# Shaping a nanobody against a Roadblock/LAMTOR2 domain protein

Our target is a bacterial Roadblock/LAMTOR2 domain-containing protein: MDFRGILLEMIHNVEGSIASSFCGIDGIGVETVVLDKDIDANEAEVEISTMLKVIGEIANNLQAGNIRSFIFEAEKFNGLLEKCGNDYFICILLKPESNIGKARYVLRKYAKMIEKEI

Our starting binder is a 123-residue nanobody: QVQLQESGGGLVQAGDSLRLSCAASGRTSRIAAMGWFRQAPGKEREFVAASYKSNMYADSVKGRFTISRNNAKNTVYLQMNSLKPEDTAVYYCVAVELRPTGSPGVYQVDYYWGQGTQVTVSS

The two are predicted to dock like this:
């Protein structure tokens, strides 16, 4: 499976993409691609991984079960995470003016595509 | 350090076909993918298609456009069938490098752009 190619295809189909990542549910990154040259790619990967760990811990502490998706909207960028099979998440960071609804649709499409191959 | 030259644009009627070509020169050994974006008047540049390990397409062109690549010539082609007036745009060739960052699995995407070729589809 070519996760790098899948991430590249996904971000090309989502206007305003800043970065995308394929991560384990434990927050350990598998592949990360960064489009925005003003963002340090290593810092982006670290922060995406940290976000996954934190939301997982919160869900566990609240006894909410497994996280299926997470969306945040902020002044400088938005983030979307979607569960991909049992053990992974696919993540995307977007410019704040991006179409989050379309981005979520595309993210789910690629999550299901990857799910079939793992 | 990558130069891209598009060709094959023009004026055609709705329903016609057109084939675009783009040749890369210069430092081409690090090109991971080649492809096309387009920009209609008053709109942002949007993805059309790219040839990587597999071919990628925007939803709006899937089934009508076909991308192909000749790696020996560092050339990418876009076969555009069943053209519609809404396909009217300047088509830009793009070369994509995936630059390693020193962290395993983490890449910076770098784009190199051509000058563009006009495609006009009249009804």
């Amino acid at each position: 499976m070519d996760f790098r190619g899948i991430l590249l295809e996904m971000i090309h189909n989502v206007e305003g993409s800043i970065a995308s990542s394929f991560c384990g549910i434990d927050g350990i990154g598998v592949e990360t691609v960064v489009l925005d040259k003003d963002i340090d790619a290593n810092e982006a990967e670290v922060e995406i991984s940290t976000m996954l760990k934190v939301i997982g811990e919160i869900a566990n502490n609240l006894q909410a079960g497994n996280i299926r998706s997470f969306i945040f909207e902020a002044e400088k960028f938005n983030g979307l995470l979607e569960k991909c099979g049992n053990d992974y998440f696919i993540c995307i960071l977007l410019k704040p003016e991006s179409n989050i609804g379309k981005a979520r649709y595309v993210l789910r499409k690629y999550a299901k595509m990857i799910e079939k191959e793992i | 350090q990558v130069q891209l030259q598009e060709s094959g644009g023009g004026l055609v009627q709705a329903g016609d076909s057109l084939r675009l070509s783009c040749a890369a020169s210069g430092r081409t050994s690090r090109i991971a993918a080649m492809g096309w974006f387009r920009q209609a008047p008053g709109k942002e540049r949007e993805f059309v298609a790219a040839s990587y390990k597999s071919n990628m397409y925007a939803d709006s062109v899937k089934g009508r456009f076909t991308i192909s690549r000749n790696n020996a010539k560092n050339t990418v082609y876009l076969q555009m069938n069943s053209l519609k007036p809404e396909d009217t745009a300047v088509y830009y060739c793009v070369a994509v490098e995936l630059r390693p960052t020193g962290s395993p699995g983490v890449y910076q995407v770098d784009y190199y752009w051509g000058q563009g070729t006009q495609v006009t589809v009249s009804s």

The site combines a target helix running through R4, G5, L8, E9 and H12, a strand from V30 to V34, and another helix carrying A41, N42 and E45. The binder's CDR3 pairs with that strand through backbone hydrogen bonds, while its CDR2 lies against the first helix.

Numbering is sequential along each chain and follows no antibody scheme. All structures and binding effects here are computed, and none has been tested by experiment.

## 1. L98S

Binder L98, in CDR3, rests against target R4. Does L98S strengthen or weaken the complex?

It weakens the predicted complex greatly. No reliable pose emerges, so we can only infer that small, polar serine removes packing that supports the loop.

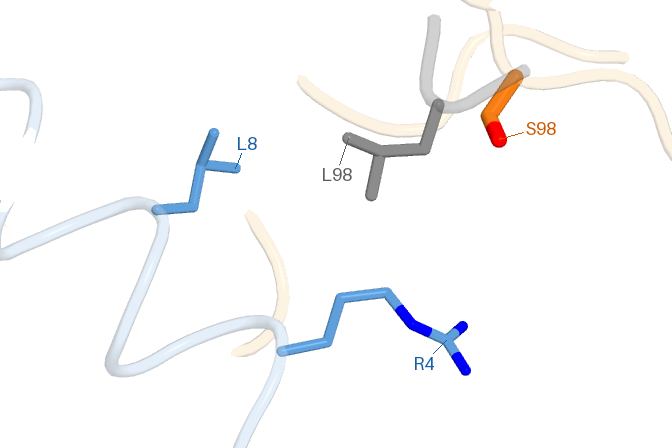
L98S overlaid on the earlier pose, with the old side chain gray, the new one orange, and target R4 and L8 blue. Each close-up shows one of several predicted models, with close polar atoms joined by dashes; the text follows the consensus of the predictions, so the two can differ.

## 2. L98Y + Q108R

Binder L98 meets target R4, while Q108, further along CDR3, touches target V34 and hydrogen-bonds to the backbone of V34 and L35. Is L98Y + Q108R worth pursuing?

No, it is predicted to bind far worse. Again the pose is uncertain. Tyrosine may be too bulky here, but we cannot separate the two replacements.

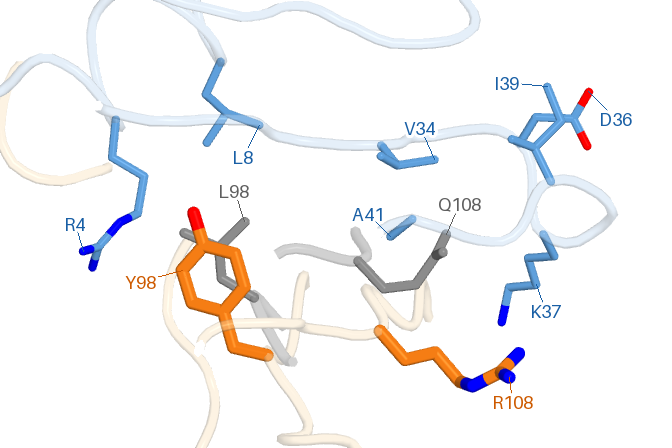
L98Y + Q108R overlaid on the earlier pose, near target R4, L8, V34 and K37.

## 3. A33E + S103R

Binder A33, in CDR1, has no steady target contact, and S103, in CDR3, hydrogen-bonds to target N42. Which way does binding move with A33E + S103R?

Sharply upward in the prediction, making this our incumbent, the best design so far. Binder E33 lies against target H12 and hydrogen-bonds to it. Binder R103 leans on target N42 and forms a salt bridge with E45. Both longer side chains seem to reach complementary partners, though their shares of the gain are unknown.

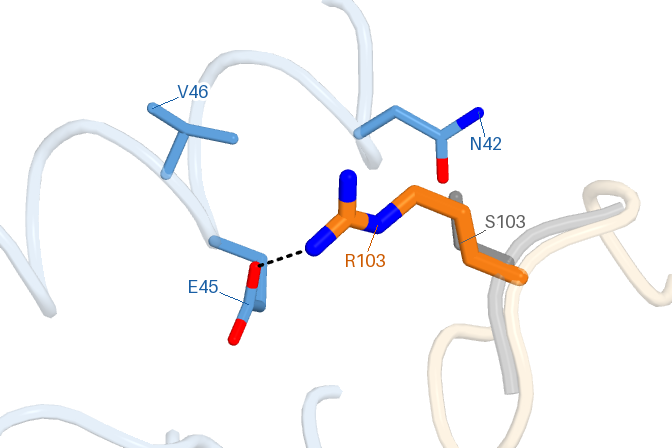
S103R beside target N42, E45 and V46.

## 4. V106G

Binder V106, in CDR3, nestles among target T32, A41 and E45. Does V106G tighten or loosen the complex?

It loosens the modelled complex. Glycine only grazes target T32, and losing the side chain probably leaves a gap and a floppier loop.

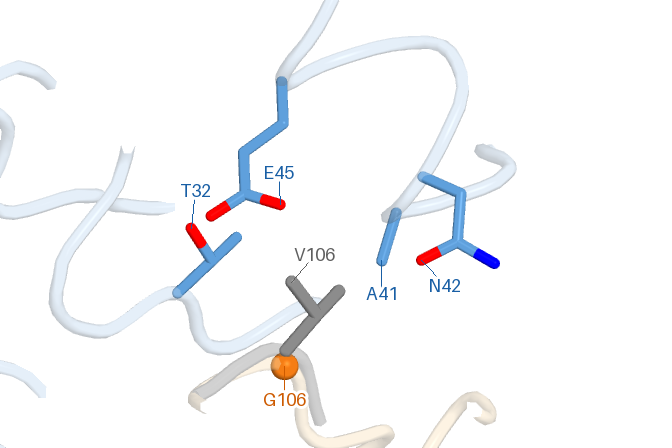
V106G among target T32, A41, N42 and E45.

## 5. Y111R

Binder Y111, late in CDR3, hydrogen-bonds to target H12 and contacts both H12 and L35. Is Y111R worth keeping?

Yes, it is predicted to bind better and joins the incumbent. Arginine retains only the contact with target L35, so the contacts do not explain the gain.

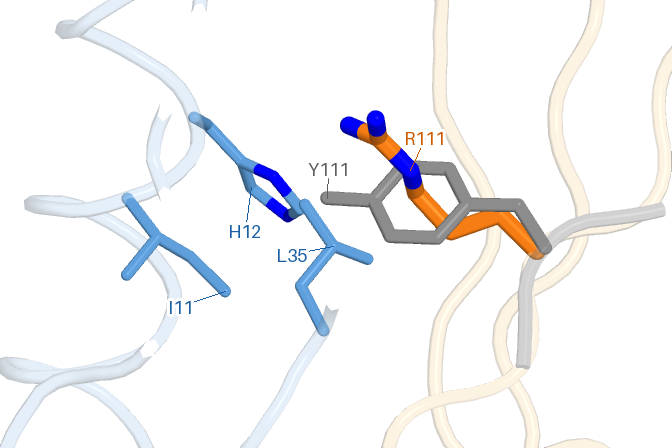
Y111R near target I11, H12 and L35.

## 6. M56L

Binder M56, in CDR2, lies across target G5 and E9. In which direction does M56L take binding?

Downward: predicted binding deteriorates. Leucine keeps target E9 but loses G5, although binder K53 and Q108 pick up contacts elsewhere. Methionine's flexible, uncharged chain may fit this helix surface more closely.

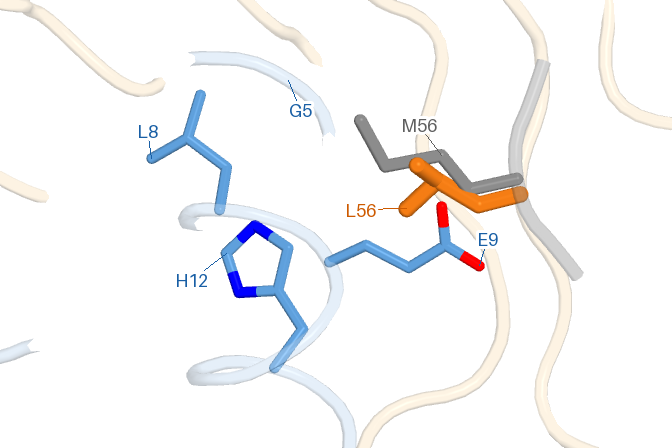
M56L against target G5, L8, E9 and H12.

## 7. G105L

Binder G105, in CDR3, makes a backbone hydrogen bond with target T32. Does G105L strengthen or weaken the complex?

The model says it weakens it. The bond survives, and leucine adds contact with target V30 and E31. The contacts alone give no reason for the loss; perhaps a bulky residue strains the loop.

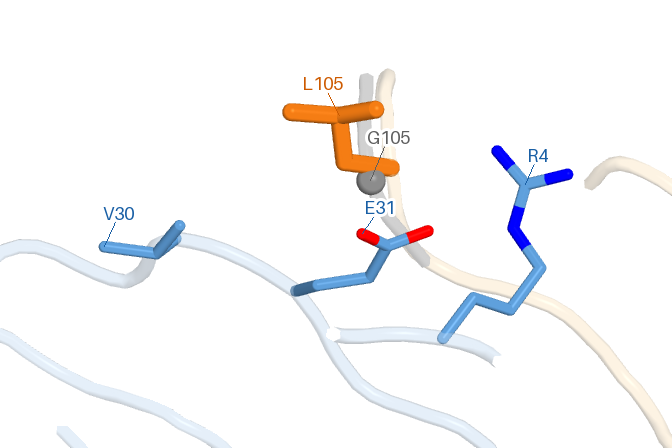
G105L near target R4, V30 and E31.

## 8. E33L

Binder E33 touches target H12 and hydrogen-bonds to it. Is E33L worth pursuing?

No, its computed binding is far worse. Leucine meets target L8 instead of H12, and binder V109 loses contact with target V33. This suggests that glutamate's polar pairing with the histidine supplies something hydrophobic contact cannot.

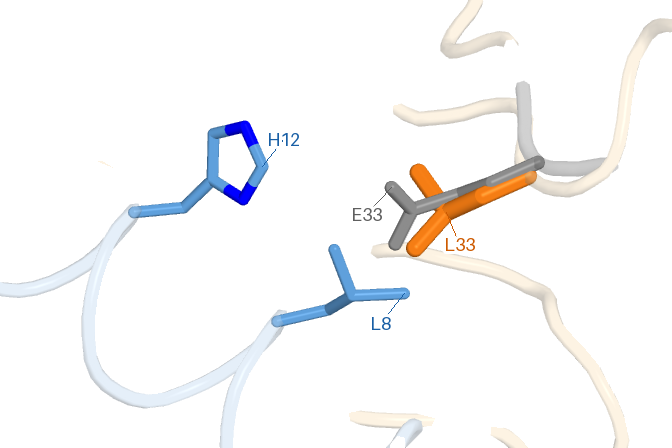
E33L beside target L8 and H12.

## 9. Y107H

Binder Y107, in CDR3, rests on target R4, hydrogen-bonds to it, and pairs with the backbone of target T32 and V34. Which way does Y107H move binding?

Predicted binding stays about level, so the incumbent keeps tyrosine. Histidine preserves those interactions and adds a hydrogen bond to target E31, while binder V106 slips off target T32. Either polar ring apparently serves.

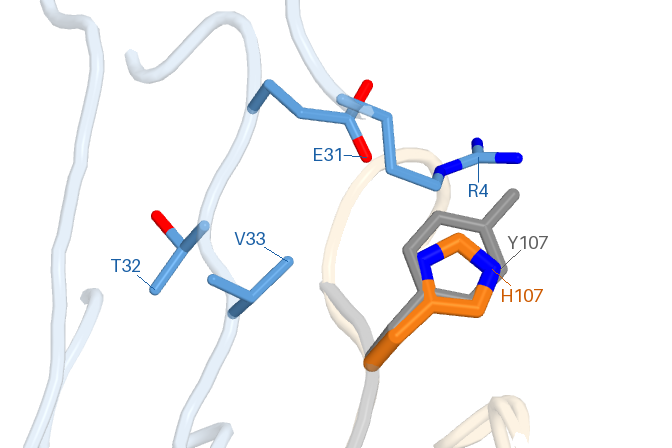
Y107H with target R4, E31, T32 and V33.

## 10. A50T + Q108L

Binder A50, in CDR2, scarcely reaches target H12, and binder Q108 hydrogen-bonds to the backbone of target V34. Does A50T + Q108L make the complex stronger or weaker?

Weaker, by prediction. Threonine remains marginal, while leucine trades the hydrogen bond for contact with target V34 and A41. That trade may be unfavorable, but either replacement could be responsible.

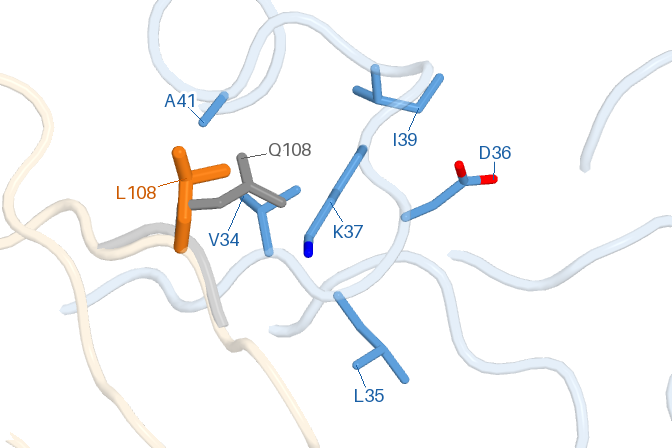
Q108L near target V34, K37 and A41.

## 11. R103H + G105Y

Binder R103 contacts target N42 and pairs with E45, while binder G105 bonds to the backbone of target T32. Should we pursue R103H + G105Y?

No, it is expected to bind worse. Histidine loses the salt bridge and only brushes target N42. Tyrosine keeps the backbone bond and touches target V30 and E31. Lost reach at 103, added bulk at 105, or both could account for the decline.

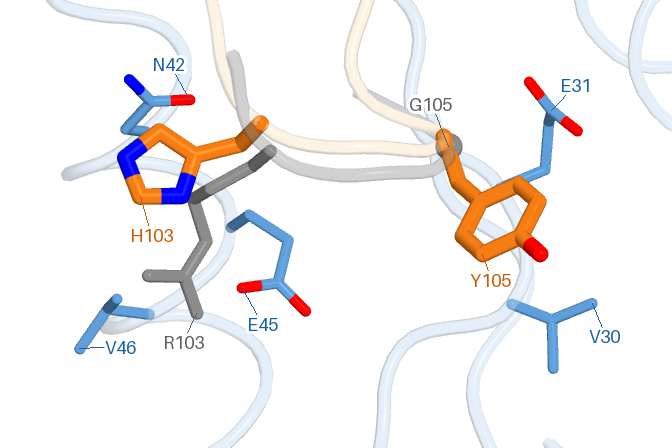
R103H + G105Y with target V30, E31, N42 and E45.

## 12. Y57F

Binder Y57, in CDR2, makes only glancing contact with target E9. Where does Y57F send binding?

There is no clear predicted change, and the incumbent stands. Phenylalanine is equally peripheral, suggesting that the hydroxyl contributes little.

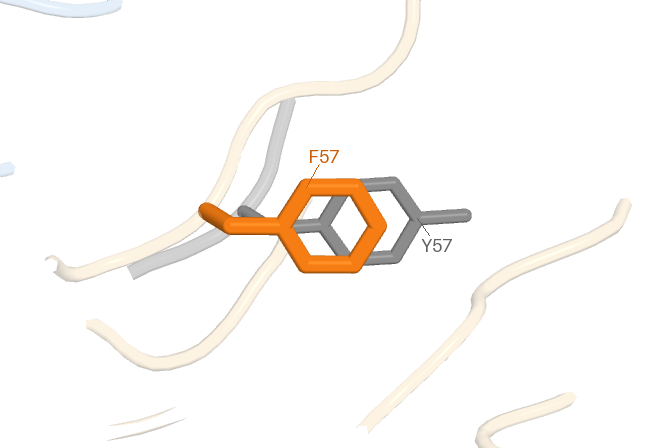
Y57F, with no target residue close enough to draw.

## 13. V106N

Binder V106 sits against target T32, A41 and E45. Does V106N strengthen or weaken the complex?

It does neither in the model, so valine stays. Asparagine hydrogen-bonds to target T32 and N42, but binder T101 loses its bond to N42, and binder R103 its salt bridge to target E45. Gains and losses plausibly cancel.

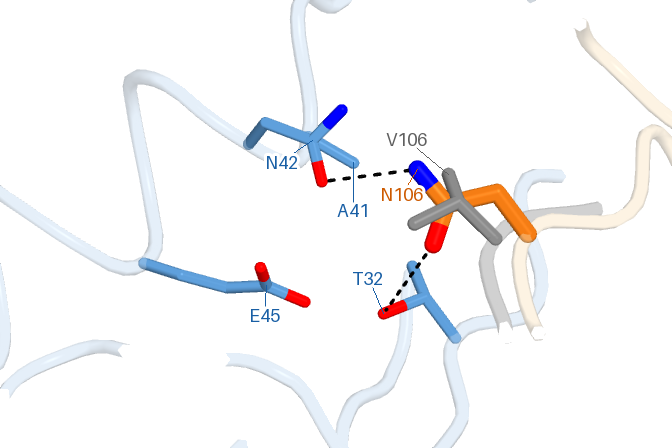
V106N among target T32, A41, N42 and E45.

## 14. Q108K

Binder Q108 offers a hydrogen bond to the backbone of target V34. Is Q108K worth adopting?

Not for binding, which is predicted to be about the same. Lysine gives up the bond and touches target A41, so that bond appears replaceable.

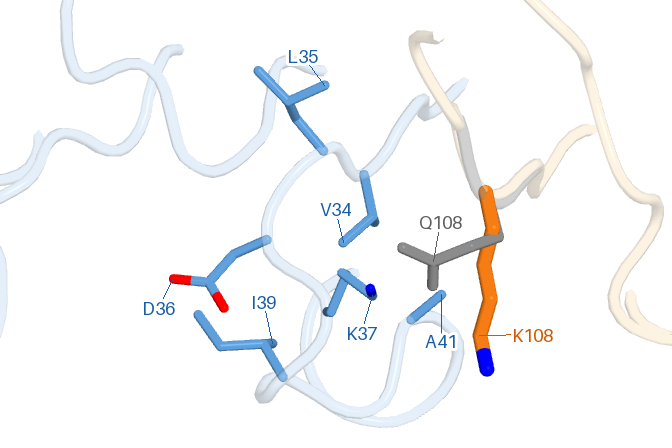
Q108K near target V34, K37 and A41.

## 15. R103K

Binder R103 lies along target N42 and forms a salt bridge with E45. In which direction does R103K shift binding?

Computed binding hardly shifts, and arginine remains. Lysine makes both interactions, suggesting that either long, positive side chain suits this spot.

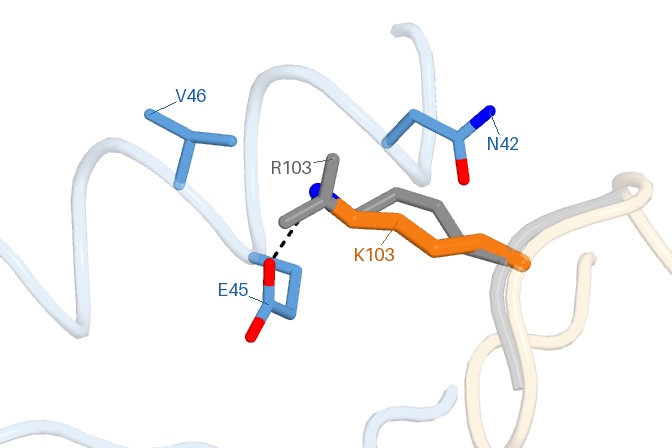
R103K beside target N42, E45 and V46.

## 16. L98I + G105S

In the incumbent, binder L98 contacts target R4 and L8, and binder G105 pairs with the backbone of target T32. Does L98I + G105S tighten or loosen the complex?

Neither, by prediction, so the pair is left behind. Isoleucine keeps target R4 but loses L8. Serine retains the backbone pairing, touches target E31 and hydrogen-bonds to the backbone of V30. These modest replacements seem tolerated, although they could be offsetting each other.

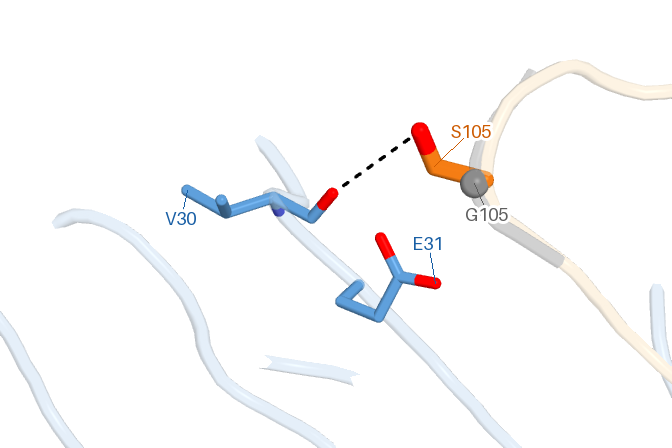
G105S beside target V30 and E31.

## 17. Q108Y

Binder Q108 still hydrogen-bonds to the backbone of target V34. Is Q108Y worth pursuing?

Yes, it is predicted to bind better and enters the incumbent. Tyrosine lies against target V34 and K37. Its broad ring may cover their nonpolar portions well enough to outweigh the losses: binder T101 lets go of target N42, and binder V106 of target A41 and E45.

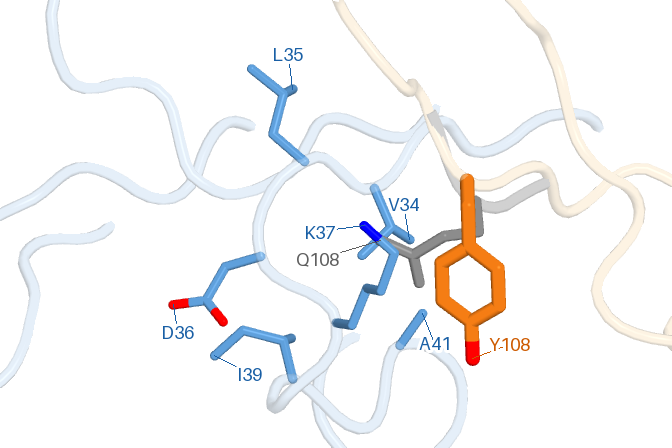
Q108Y near target V34, K37 and A41.

## 18. M56R

Binder M56 spans target G5 and E9. Which way does binding go with M56R?

Steeply downward in the prediction. Arginine forms a salt bridge with target E9 and reaches M113, but leaves G5. Elsewhere, binder E33 loses its packing against target H12, and binder R45 its salt bridge with target E15. The new charge pair seems to come at the cost of disturbing the wider interface.

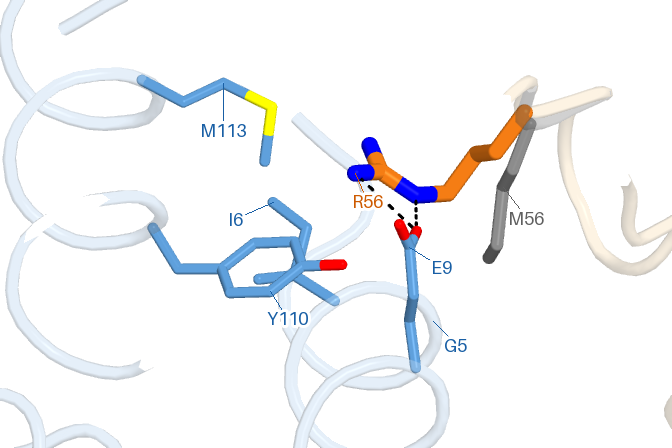
M56R with the old binder overlaid on the new pose, near target G5, E9 and M113.

## What does this target want?

The best design carries A33E + S103R + Q108Y + Y111R and is predicted to bind far better than the start: QVQLQESGGGLVQAGDSLRLSCAASGRTSRIAEMGWFRQAPGKEREFVAASYKSNMYADSVKGRFTISRNNAKNTVYLQMNSLKPEDTAVYYCVAVELRPTGRPGVYYVDRYWGQGTQVTVSS

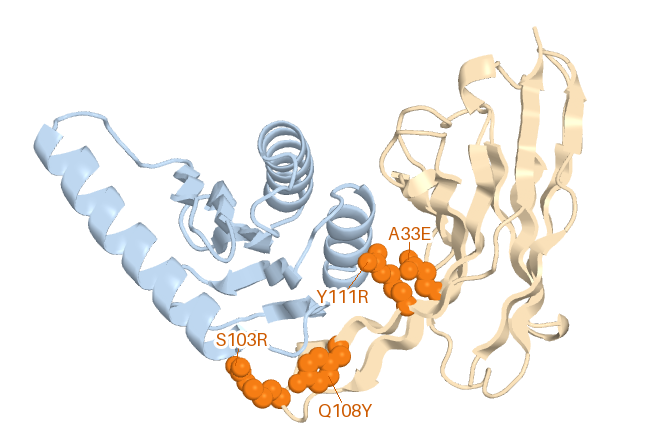
The final complex, with the target pale blue, the binder pale orange, and side chains that differ from the start as orange spheres.

Along the target strand, the predictions favor backbone pairing through binder positions 105, 107 and 109. Around that pairing they favor a small residue at 105, valine or asparagine at 106, a polar ring at 107 and tyrosine at 108, with binder V109 resting among the target's hydrophobic residues.

Against the target helices, they favor glutamate at binder position 33 facing target H12, methionine at binder 56, and a branched hydrophobic residue at 98. Arginine or lysine suits binder 103, although in the final model R103 holds target N42 without the E45 salt bridge. Arginine is also preferred to tyrosine at binder 111, despite having no steady contact in that model.

The predictions discourage leucine at binder position 33, leucine or arginine at 56, serine at 98, bulk at 105 and glycine at 106. An added contact or salt bridge is no guarantee of better predicted binding, so always ask what it displaces.